The target is intraflagellar transport protein 27 homolog, from Psyllidae.

Target sequence: MSTNTVPPAKVVIVGDSRVGKTSFTQMLISDGRKFPTTYNMTCGVDVHSKRIHLHNSEDEVGIIVLDSAGSDLYKTFLSQYWNQAHLLLVMFDVTNEDSFSNLESWVYLALESSWGSNGGPPIACALYGNKTDLAGRRMIERREGEELADKLDMPYFEGSAKEYEGVDTVIQYLSKEWSTNKHQKHKKPPLSKAIFNKTHSPVL

Starting minibinder: SRDLDSGGGRVREAERRIRINLAHLPNMKRILQIFYDNGMITEAEKQQVWNAFRAYIEGQIRIQERKMQ

A model of the two together, with the target as the first chain:
């Protein structure tokens, strides 16, 4: 075991299929060196571990990344370890309006799942707009992402998993929040339950 | 004389599902090792989950093998 006293944080990534959650994870794990191929689907990319060196610090944070696109098969055998996100990364595709429209439903579901028998709200959340490298196909402008993030009480990041842009930035933010804020039990959740309309449901 | 249409698709699908199921074994072992290395499970818990998962996967493979007969 590491001599670090900070336990690893569970990072749950949520968002529509095809927004780039798997690509983001693979680029994060490889430090930007390997963009996944199409046959990577057979390997199961549900869980990955990485140690994050915090910028301008001697501190190191272990993270365990849980991709919400993971197989229910693994969740069946690991269910007690899949619940309770410490850190939440909410992802959409800036070229896909539907992925943006579905974000509030994804956030609501993730928060509800984290608020269980052993759960509390995530210590920190972040919104990430992916595929900014496809500028000619962009349909959601930065201002729109920022406005939604403000509504959801979380910071906004954007970039490109393919070009390894903004990946390190958002992970550094989440990891630093975990390192500094996990002992502040009374921090308000990023979203109030009063903000959500309970008639909205994600497609699951 | 290679025109075995009605049975060929079923056999090829079963073979594909067997390969997918076989790939789950090393992937679950990897995931369990991550959980163990990070103090989330004990060695006993790791072995218990592994044994249950392996048995389930082997059962799924047998189901596909019967479809090839």
């Amino acid at each position: 075991m590491s001599t670090n006293t900070v336990p690893p944080a569970k990072v749950v990534i949520v968002g529509d299929s095809r927004v780039g959650k798997t690509s983001f994870t693979q680029m994060l794990i490889s430090d930007g060196r390997k963009f996944p191929t199409t046959y990577n689907m057979t390997c199961g990319v549900d869980v990955h571990s990485k140690r994050i060196h915090l910028h301008n610090s001697e501190d190191e944070v272990g993270i365990i990344v849980l991709d919400s696109a993971g197989s229910d098969l693994y969740k069946t055998f690991l269910s007690q370890y899949w619940n309770q996100a410490h850190l939440l990364l909410v992802m959409f595709d800036v070229t896909n309006e539907d992925s943006f429209s579905n974000l509030e439903s994804w956030v609501y579901l993730a928060l509800e799942s984290s608020w269980g028998s052993n759960g509390g709200p995530p210590i920190a959340c972040a919104l990430y707009g992916n595929k900014t490298d496809l500028a000619g196909r962009r349909m959601i402008e930065r201002r729109e992402g920022e406005e939604l993030a403000d509504k959801l009480d979380m910071p906004y990041f954007e970039g490109s998993a393919k070009e390894y842009e903004g990946v390190d930035t958002v992970i550094q933010y989440l990891s630093k929040e975990w390192s500094t804020n996990k002992h502040q039990k009374h921090k308000k959740p990023p979203l109030s339950k009063a903000i959500f309309n309970k008639t909205h449901s994600p497609v699951l | 004389s290679r025109d075995l249409d009605s049975g060929g698709g079923r056999v090829r699908e079963a073979e594909r599902r067997i390969r997918i199921n076989l790939a789950h074994l090393p992937n679950m072992k990897r995931i369990l090792q991550i959980f163990y290395d990070n103090g989330m499970i004990t060695e006993a818990e790791k072995q218990q989950v592994w044994n249950a998962f392996r048995a389930y996967i082997e059962g799924q493979i047998r189901i596909q093998e019967r479809k090839m007969q």

Every structure and binding effect described here is predicted by computation, not measured.

## Trial 1: Met40

The binder takes glutamine in place of Met40, a loop residue resting against the target's Lys10 and Ile64. Predicted affinity falls sharply, and the starting design remains the current lead. The variant has no reliable bound pose, but a polar amide is probably a poor substitute for methionine against isoleucine and the hydrocarbon stem of lysine.

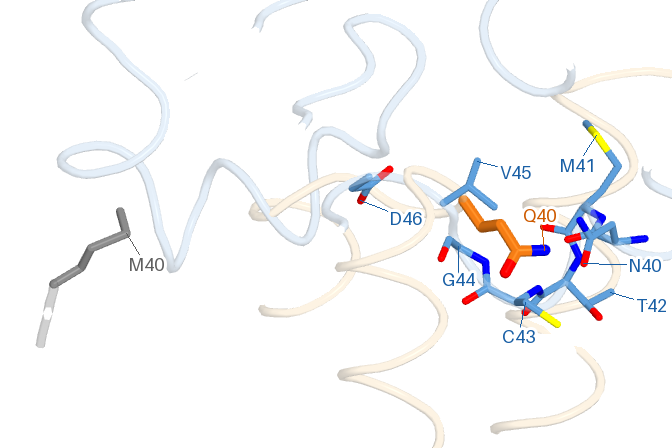
Glutamine (orange) in place of Met40 (gray), overlaid on the lead's pose, with target residues Asn40 through Asp46 in blue. Only one of the repeated predictions is pictured each time, with dashes for its possible hydrogen bonds; the text goes by what most predictions agree on, which may be fewer bonds.

## Trial 2: Asn27 and Phe35

Helix 1 receives lysine in place of Asn27 and aspartate in place of Phe35. Asn27 hydrogen-bonds to the target's Tyr74 and Cys43 backbone, while Phe35 lies against target Tyr81. The variant is predicted to bind much worse, and its placement is uncertain. Lost hydrogen bonds or a charge at a nonpolar contact could each be responsible.

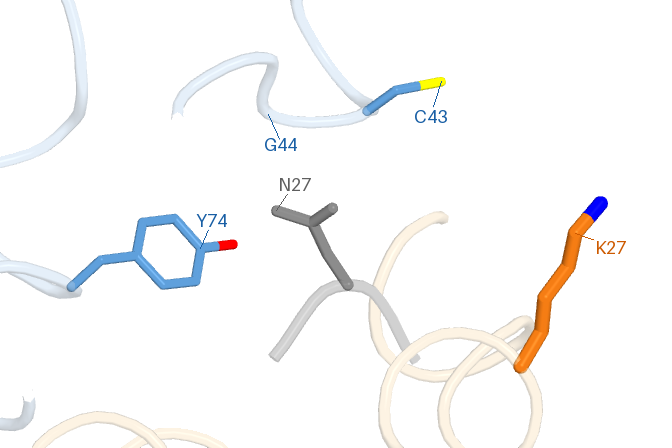
Lysine in place of Asn27, overlaid on the lead's pose, with target Cys43, Gly44 and Tyr74.

## Trial 3: Phe35

The only mutation is glutamine in place of Phe35, the ring that meets target Tyr81. Predicted affinity falls steeply, and no dependable pose emerges. Even an uncharged polar group fares poorly, which suggests that this site needs nonpolar surface.

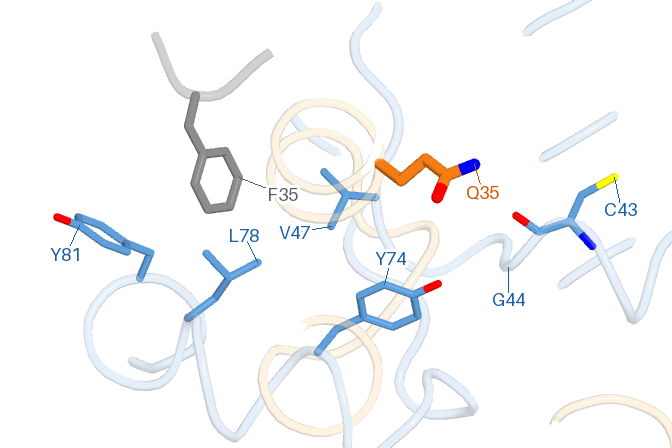
Glutamine in place of Phe35, overlaid on the lead's pose, with target residues including Val47, Leu78 and Tyr81.

## Trial 4: Ile31

This trial puts leucine in place of Ile31, which reaches from helix 1 to the target's Val47 and Tyr74. The result is a large fall in predicted affinity, with no trustworthy pose. These side chains match in size and are both hydrophobic, so the position of the branch probably matters to the fit.

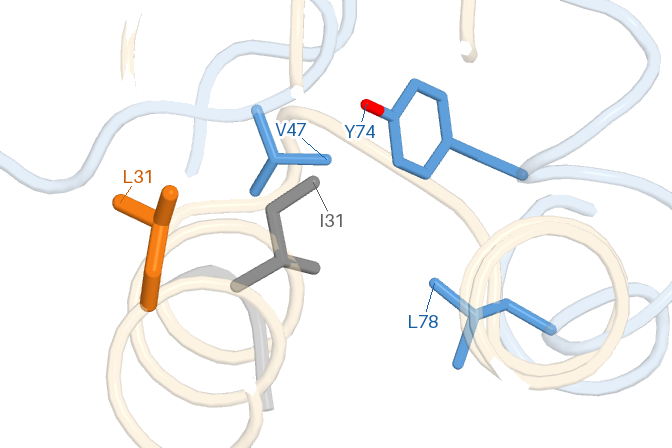
Leucine in place of Ile31, overlaid on the lead's pose, with target Val47, Tyr74 and Leu78.

## Trial 5: Ile31 and Tyr56

Leucine in place of Ile31 now comes with phenylalanine in place of Tyr56, a helix 2 residue touching target Leu73 and Phe77. The pair is predicted to bind worse than the current lead. Leu31 keeps target Tyr74 but trades Val47 for Val45, Phe56 retains both partners, and binder Glu45 gains contact with target Tyr81. The shifted packing at position 31 may account for the loss, though why it is milder than with leucine alone is unclear.

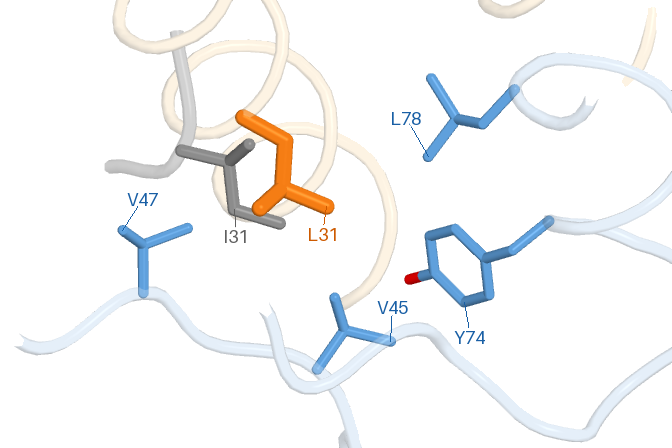
Leucine in place of Ile31, with target Val45, Val47, Tyr74 and Leu78.

## Trial 6: Phe35 and Phe53

The mutations are methionine in place of Phe35, beside target Tyr81, and asparagine in place of Phe53, which extends from helix 2 to target Leu73, Tyr74 and Phe77. Predicted affinity falls far below the current lead's, leaving the new contacts uncertain. Removing two rings likely strips away much hydrophobic packing, but their shares cannot be separated.

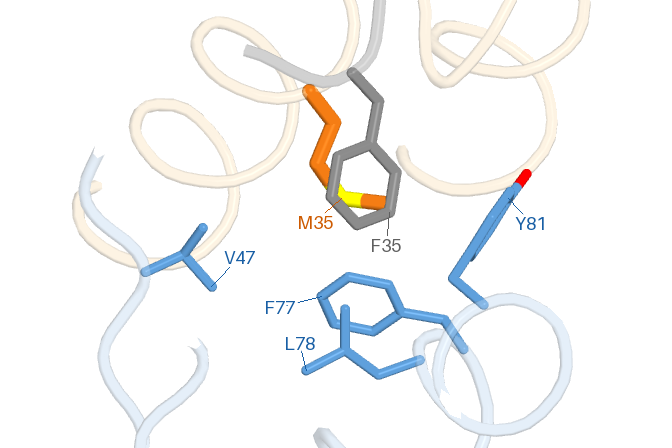
Methionine in place of Phe35, with target Val47, Phe77, Leu78 and Tyr81.

## Trial 7: Asn27

Here the binder has leucine in place of Asn27, the hydrogen-bond partner of the target's Tyr74 and Cys43 backbone. It is predicted to bind far worse and cannot be placed reliably. Leucine is roughly asparagine's size, but its side chain forms no hydrogen bonds, so those bonds appear important.

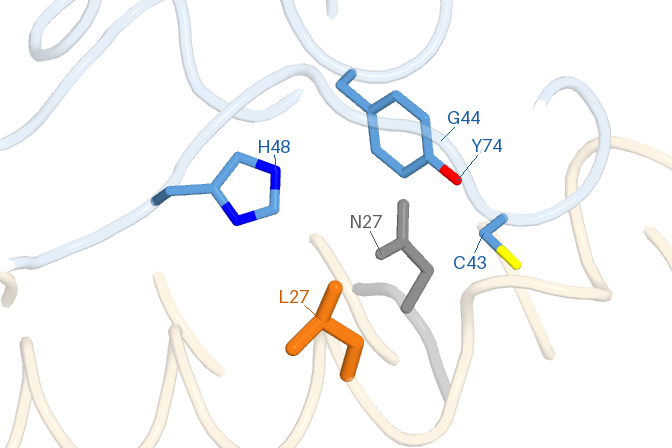
Leucine in place of Asn27, overlaid on the lead's pose, with target Cys43, Gly44, His48 and Tyr74.

## Trial 8: Ala52 and Phe53

Helix 2 takes phenylalanine in place of Ala52 and leucine in place of Phe53. Both original residues touch target Phe77, and Phe53 also meets Leu73 and Tyr74. Predicted affinity falls heavily, with no convincing pose. A ring at position 52 may crowd Phe77, or leucine may leave the neighboring site underfilled.

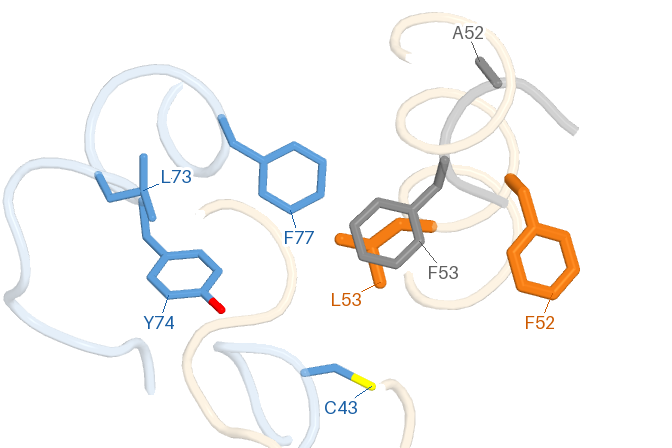
Phenylalanine in place of Ala52 and leucine in place of Phe53, with target Cys43, Leu73, Tyr74 and Phe77.

## Trial 9: Glu15

The mutation is arginine in place of Glu15, a helix 1 residue with no persistent target contact. Predicted affinity rises, and this variant becomes the current lead. Arg15 has no regular partner on the target either, so contacts do not explain the gain. The charge reversal might act within the binder itself.

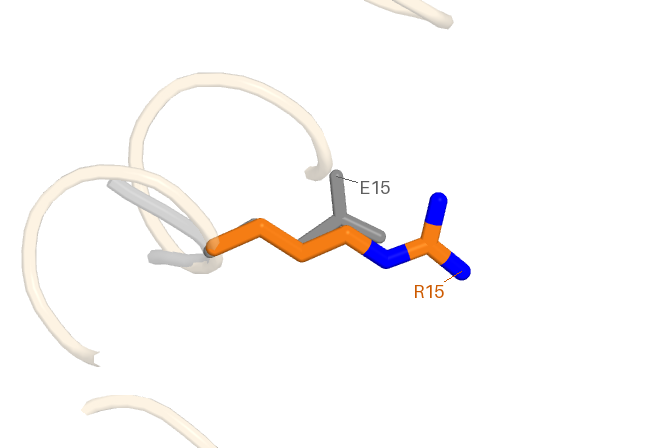
Arginine in place of Glu15, with no target residue near enough to show.

## Trial 10: Lys29 and Glu45

This variant carries leucine in place of Lys29 and glutamine in place of Glu45. Lys29, on helix 1, makes no lasting target contact, while Glu45, on helix 2, only grazes target Tyr81. The design is predicted to bind much worse than the current lead. Its pose is uncertain, and the old contacts offer no explanation or grounds to blame either mutation.

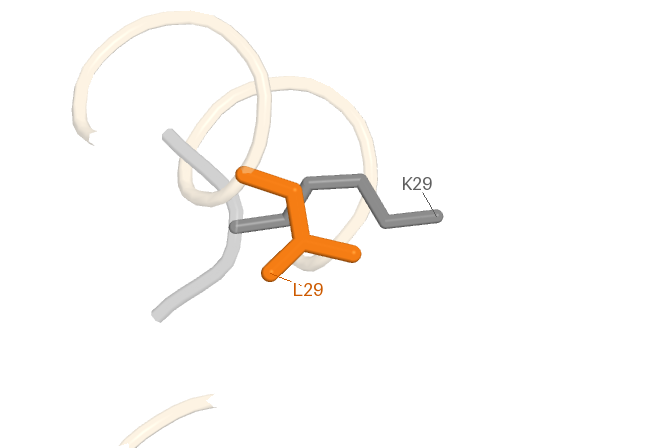
Leucine in place of Lys29, overlaid on the lead's pose, with no target residue in range.

## Trial 11: Met28 and Tyr56

The binder receives valine in place of Met28 and tryptophan in place of Tyr56. Met28, on helix 1, leans on target Tyr74 and Leu78, and Tyr56 on Leu73 and Phe77. A steep fall in predicted affinity follows, without a credible pose. Valine may lack methionine's reach, or tryptophan may be too bulky.

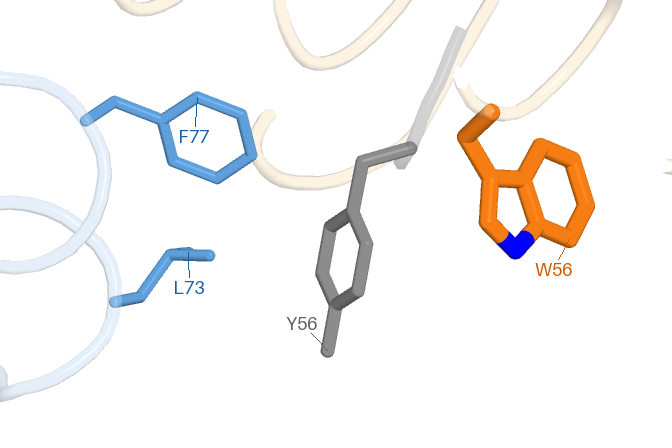
Tryptophan in place of Tyr56, overlaid on the lead's pose, with target Leu73 and Phe77.

## Trial 12: Ala52

This trial puts valine in place of Ala52, whose methyl group touches target Phe77. Predicted affinity falls sharply, and the new contacts cannot be established. Valine branches right next to the backbone, which may strain helix 2 or fit awkwardly against the target's ring.

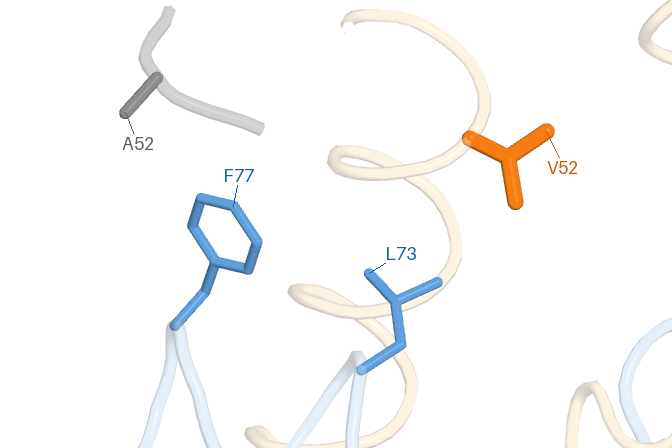
Valine in place of Ala52, overlaid on the lead's pose, with target Leu73 and Phe77.

## Trial 13: Val11 and Glu45

Leucine in place of Val11 accompanies glutamine in place of Glu45. Val11, on helix 1, has no consistent target partner, and Glu45 just brushes target Tyr81. The variant is predicted to bind better, so both mutations join Arg15 in the current lead.

Leu11 stays out of the interface, while Gln45 and binder Val49 now settle against Tyr81. Binder Phe35 gains target Trp82 and gives up contacts with Val47 and Leu66. A neutral amide may sit more comfortably than a charge beside Tyr81, and leucine may steady helix 1. Since Gln45 also appears in trial 10, its companion mutation evidently matters.

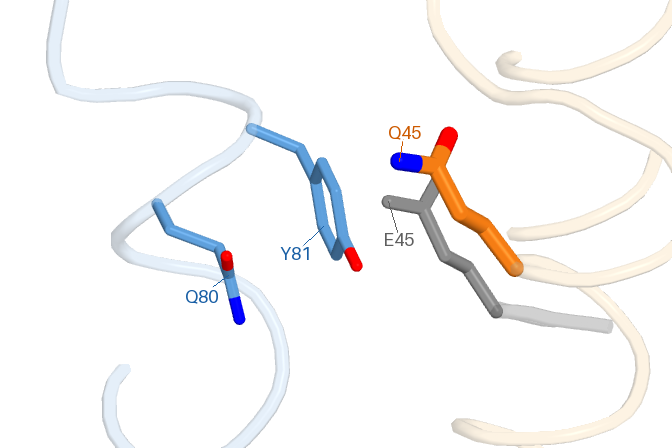
Glutamine in place of Glu45, with target Gln80 and Tyr81.

## Trial 14: Ile41 and Ala52

The mutations are leucine in place of Ile41, a loop residue against target Tyr81, and aspartate in place of Ala52, against target Phe77. Predicted affinity rises, and the current lead takes on both. Each new residue keeps the same partner, and binder Met40 picks up target Ile64, a contact also seen in the starting design. Leucine may seat the loop better, though this trial does not isolate it.

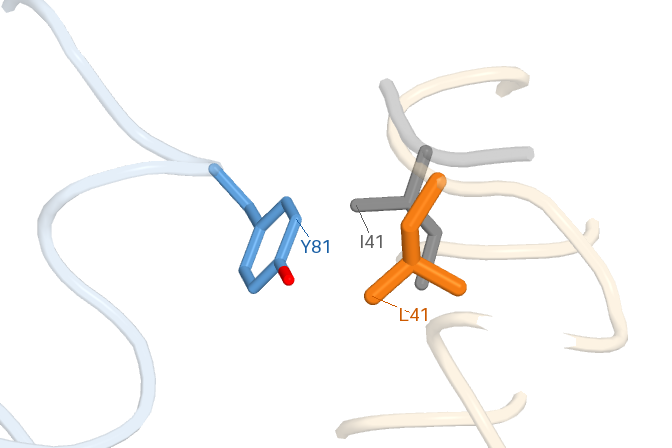
Leucine in place of Ile41, with target Tyr81.

## Trial 15: Pro26 and Asp52

The binder takes alanine in place of Pro26, which has no stable target contact from helix 1, and alanine in place of Asp52, which touches target Phe77. Predicted affinity is essentially unchanged, and the current lead stands. Ala26 stays off the target, and Ala52 still meets Phe77. Unless the two effects cancel, aspartate adds little, hinting that Leu41 underlies the previous gain.

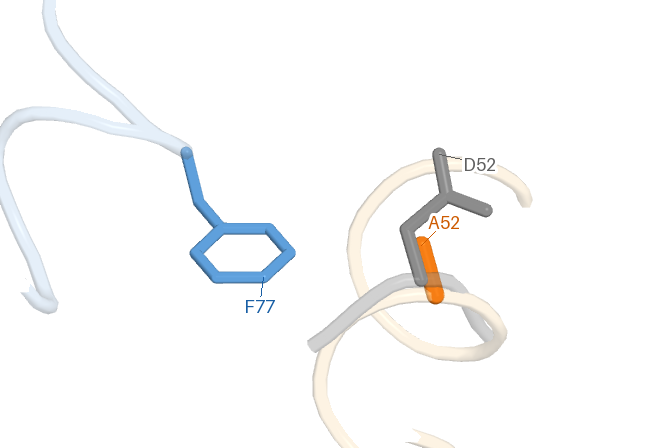
Alanine in place of Asp52, with target Phe77.

## What the target wants

The best design comes from trial 14: SRDLDSGGGRLREARRRIRINLAHLPNMKRILQIFYDNGMLTEAQKQQVWNDFRAYIEGQIRIQERKMQ

It carries Leu11, Arg15, Leu41, Gln45 and Asp52 and is predicted to bind far better than the starting design, with moderate confidence in the modelled interface.

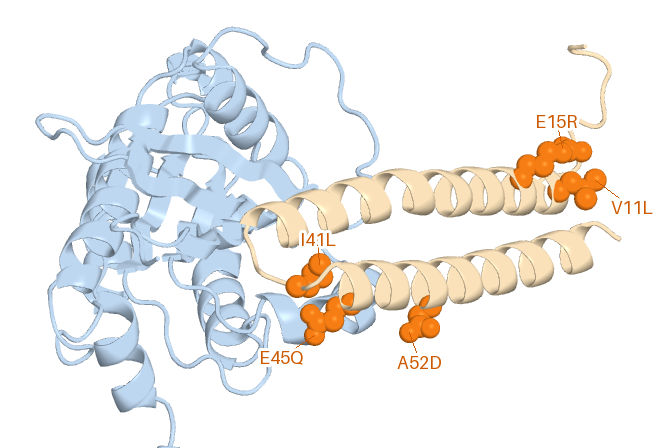
The final complex, with the target pale blue, the binder pale orange and the mutated side chains as orange spheres.

The predictions favor a hydrophobic face supported by specific polar contacts. Binder His24 and Asn27 hydrogen-bond to target Tyr74, and Asn27 also bonds to the backbone of Cys43 and Val45. Binder Arg30 adds a salt bridge to target Asp46 and a hydrogen bond to the Val47 backbone.

Along the target's strands, the favored side chains are nonpolar: binder Ile31 and Ile34 on Val47, and Met40 on Lys10 and Ile64. The target's helical patch, from Leu73 to Trp82, is covered by binder Met28 and the rings of Phe35, Phe53 and Tyr56, while uncharged Leu41, Gln45 and Val49 gather around target Tyr81.

In the binder, the predictions argue against polar replacements at positions 35 and 40, leucine at 27 or 31, and valine at 52, where alanine and aspartate both fit. They also favor keeping Met28 and Phe53, although that evidence comes only from paired mutations.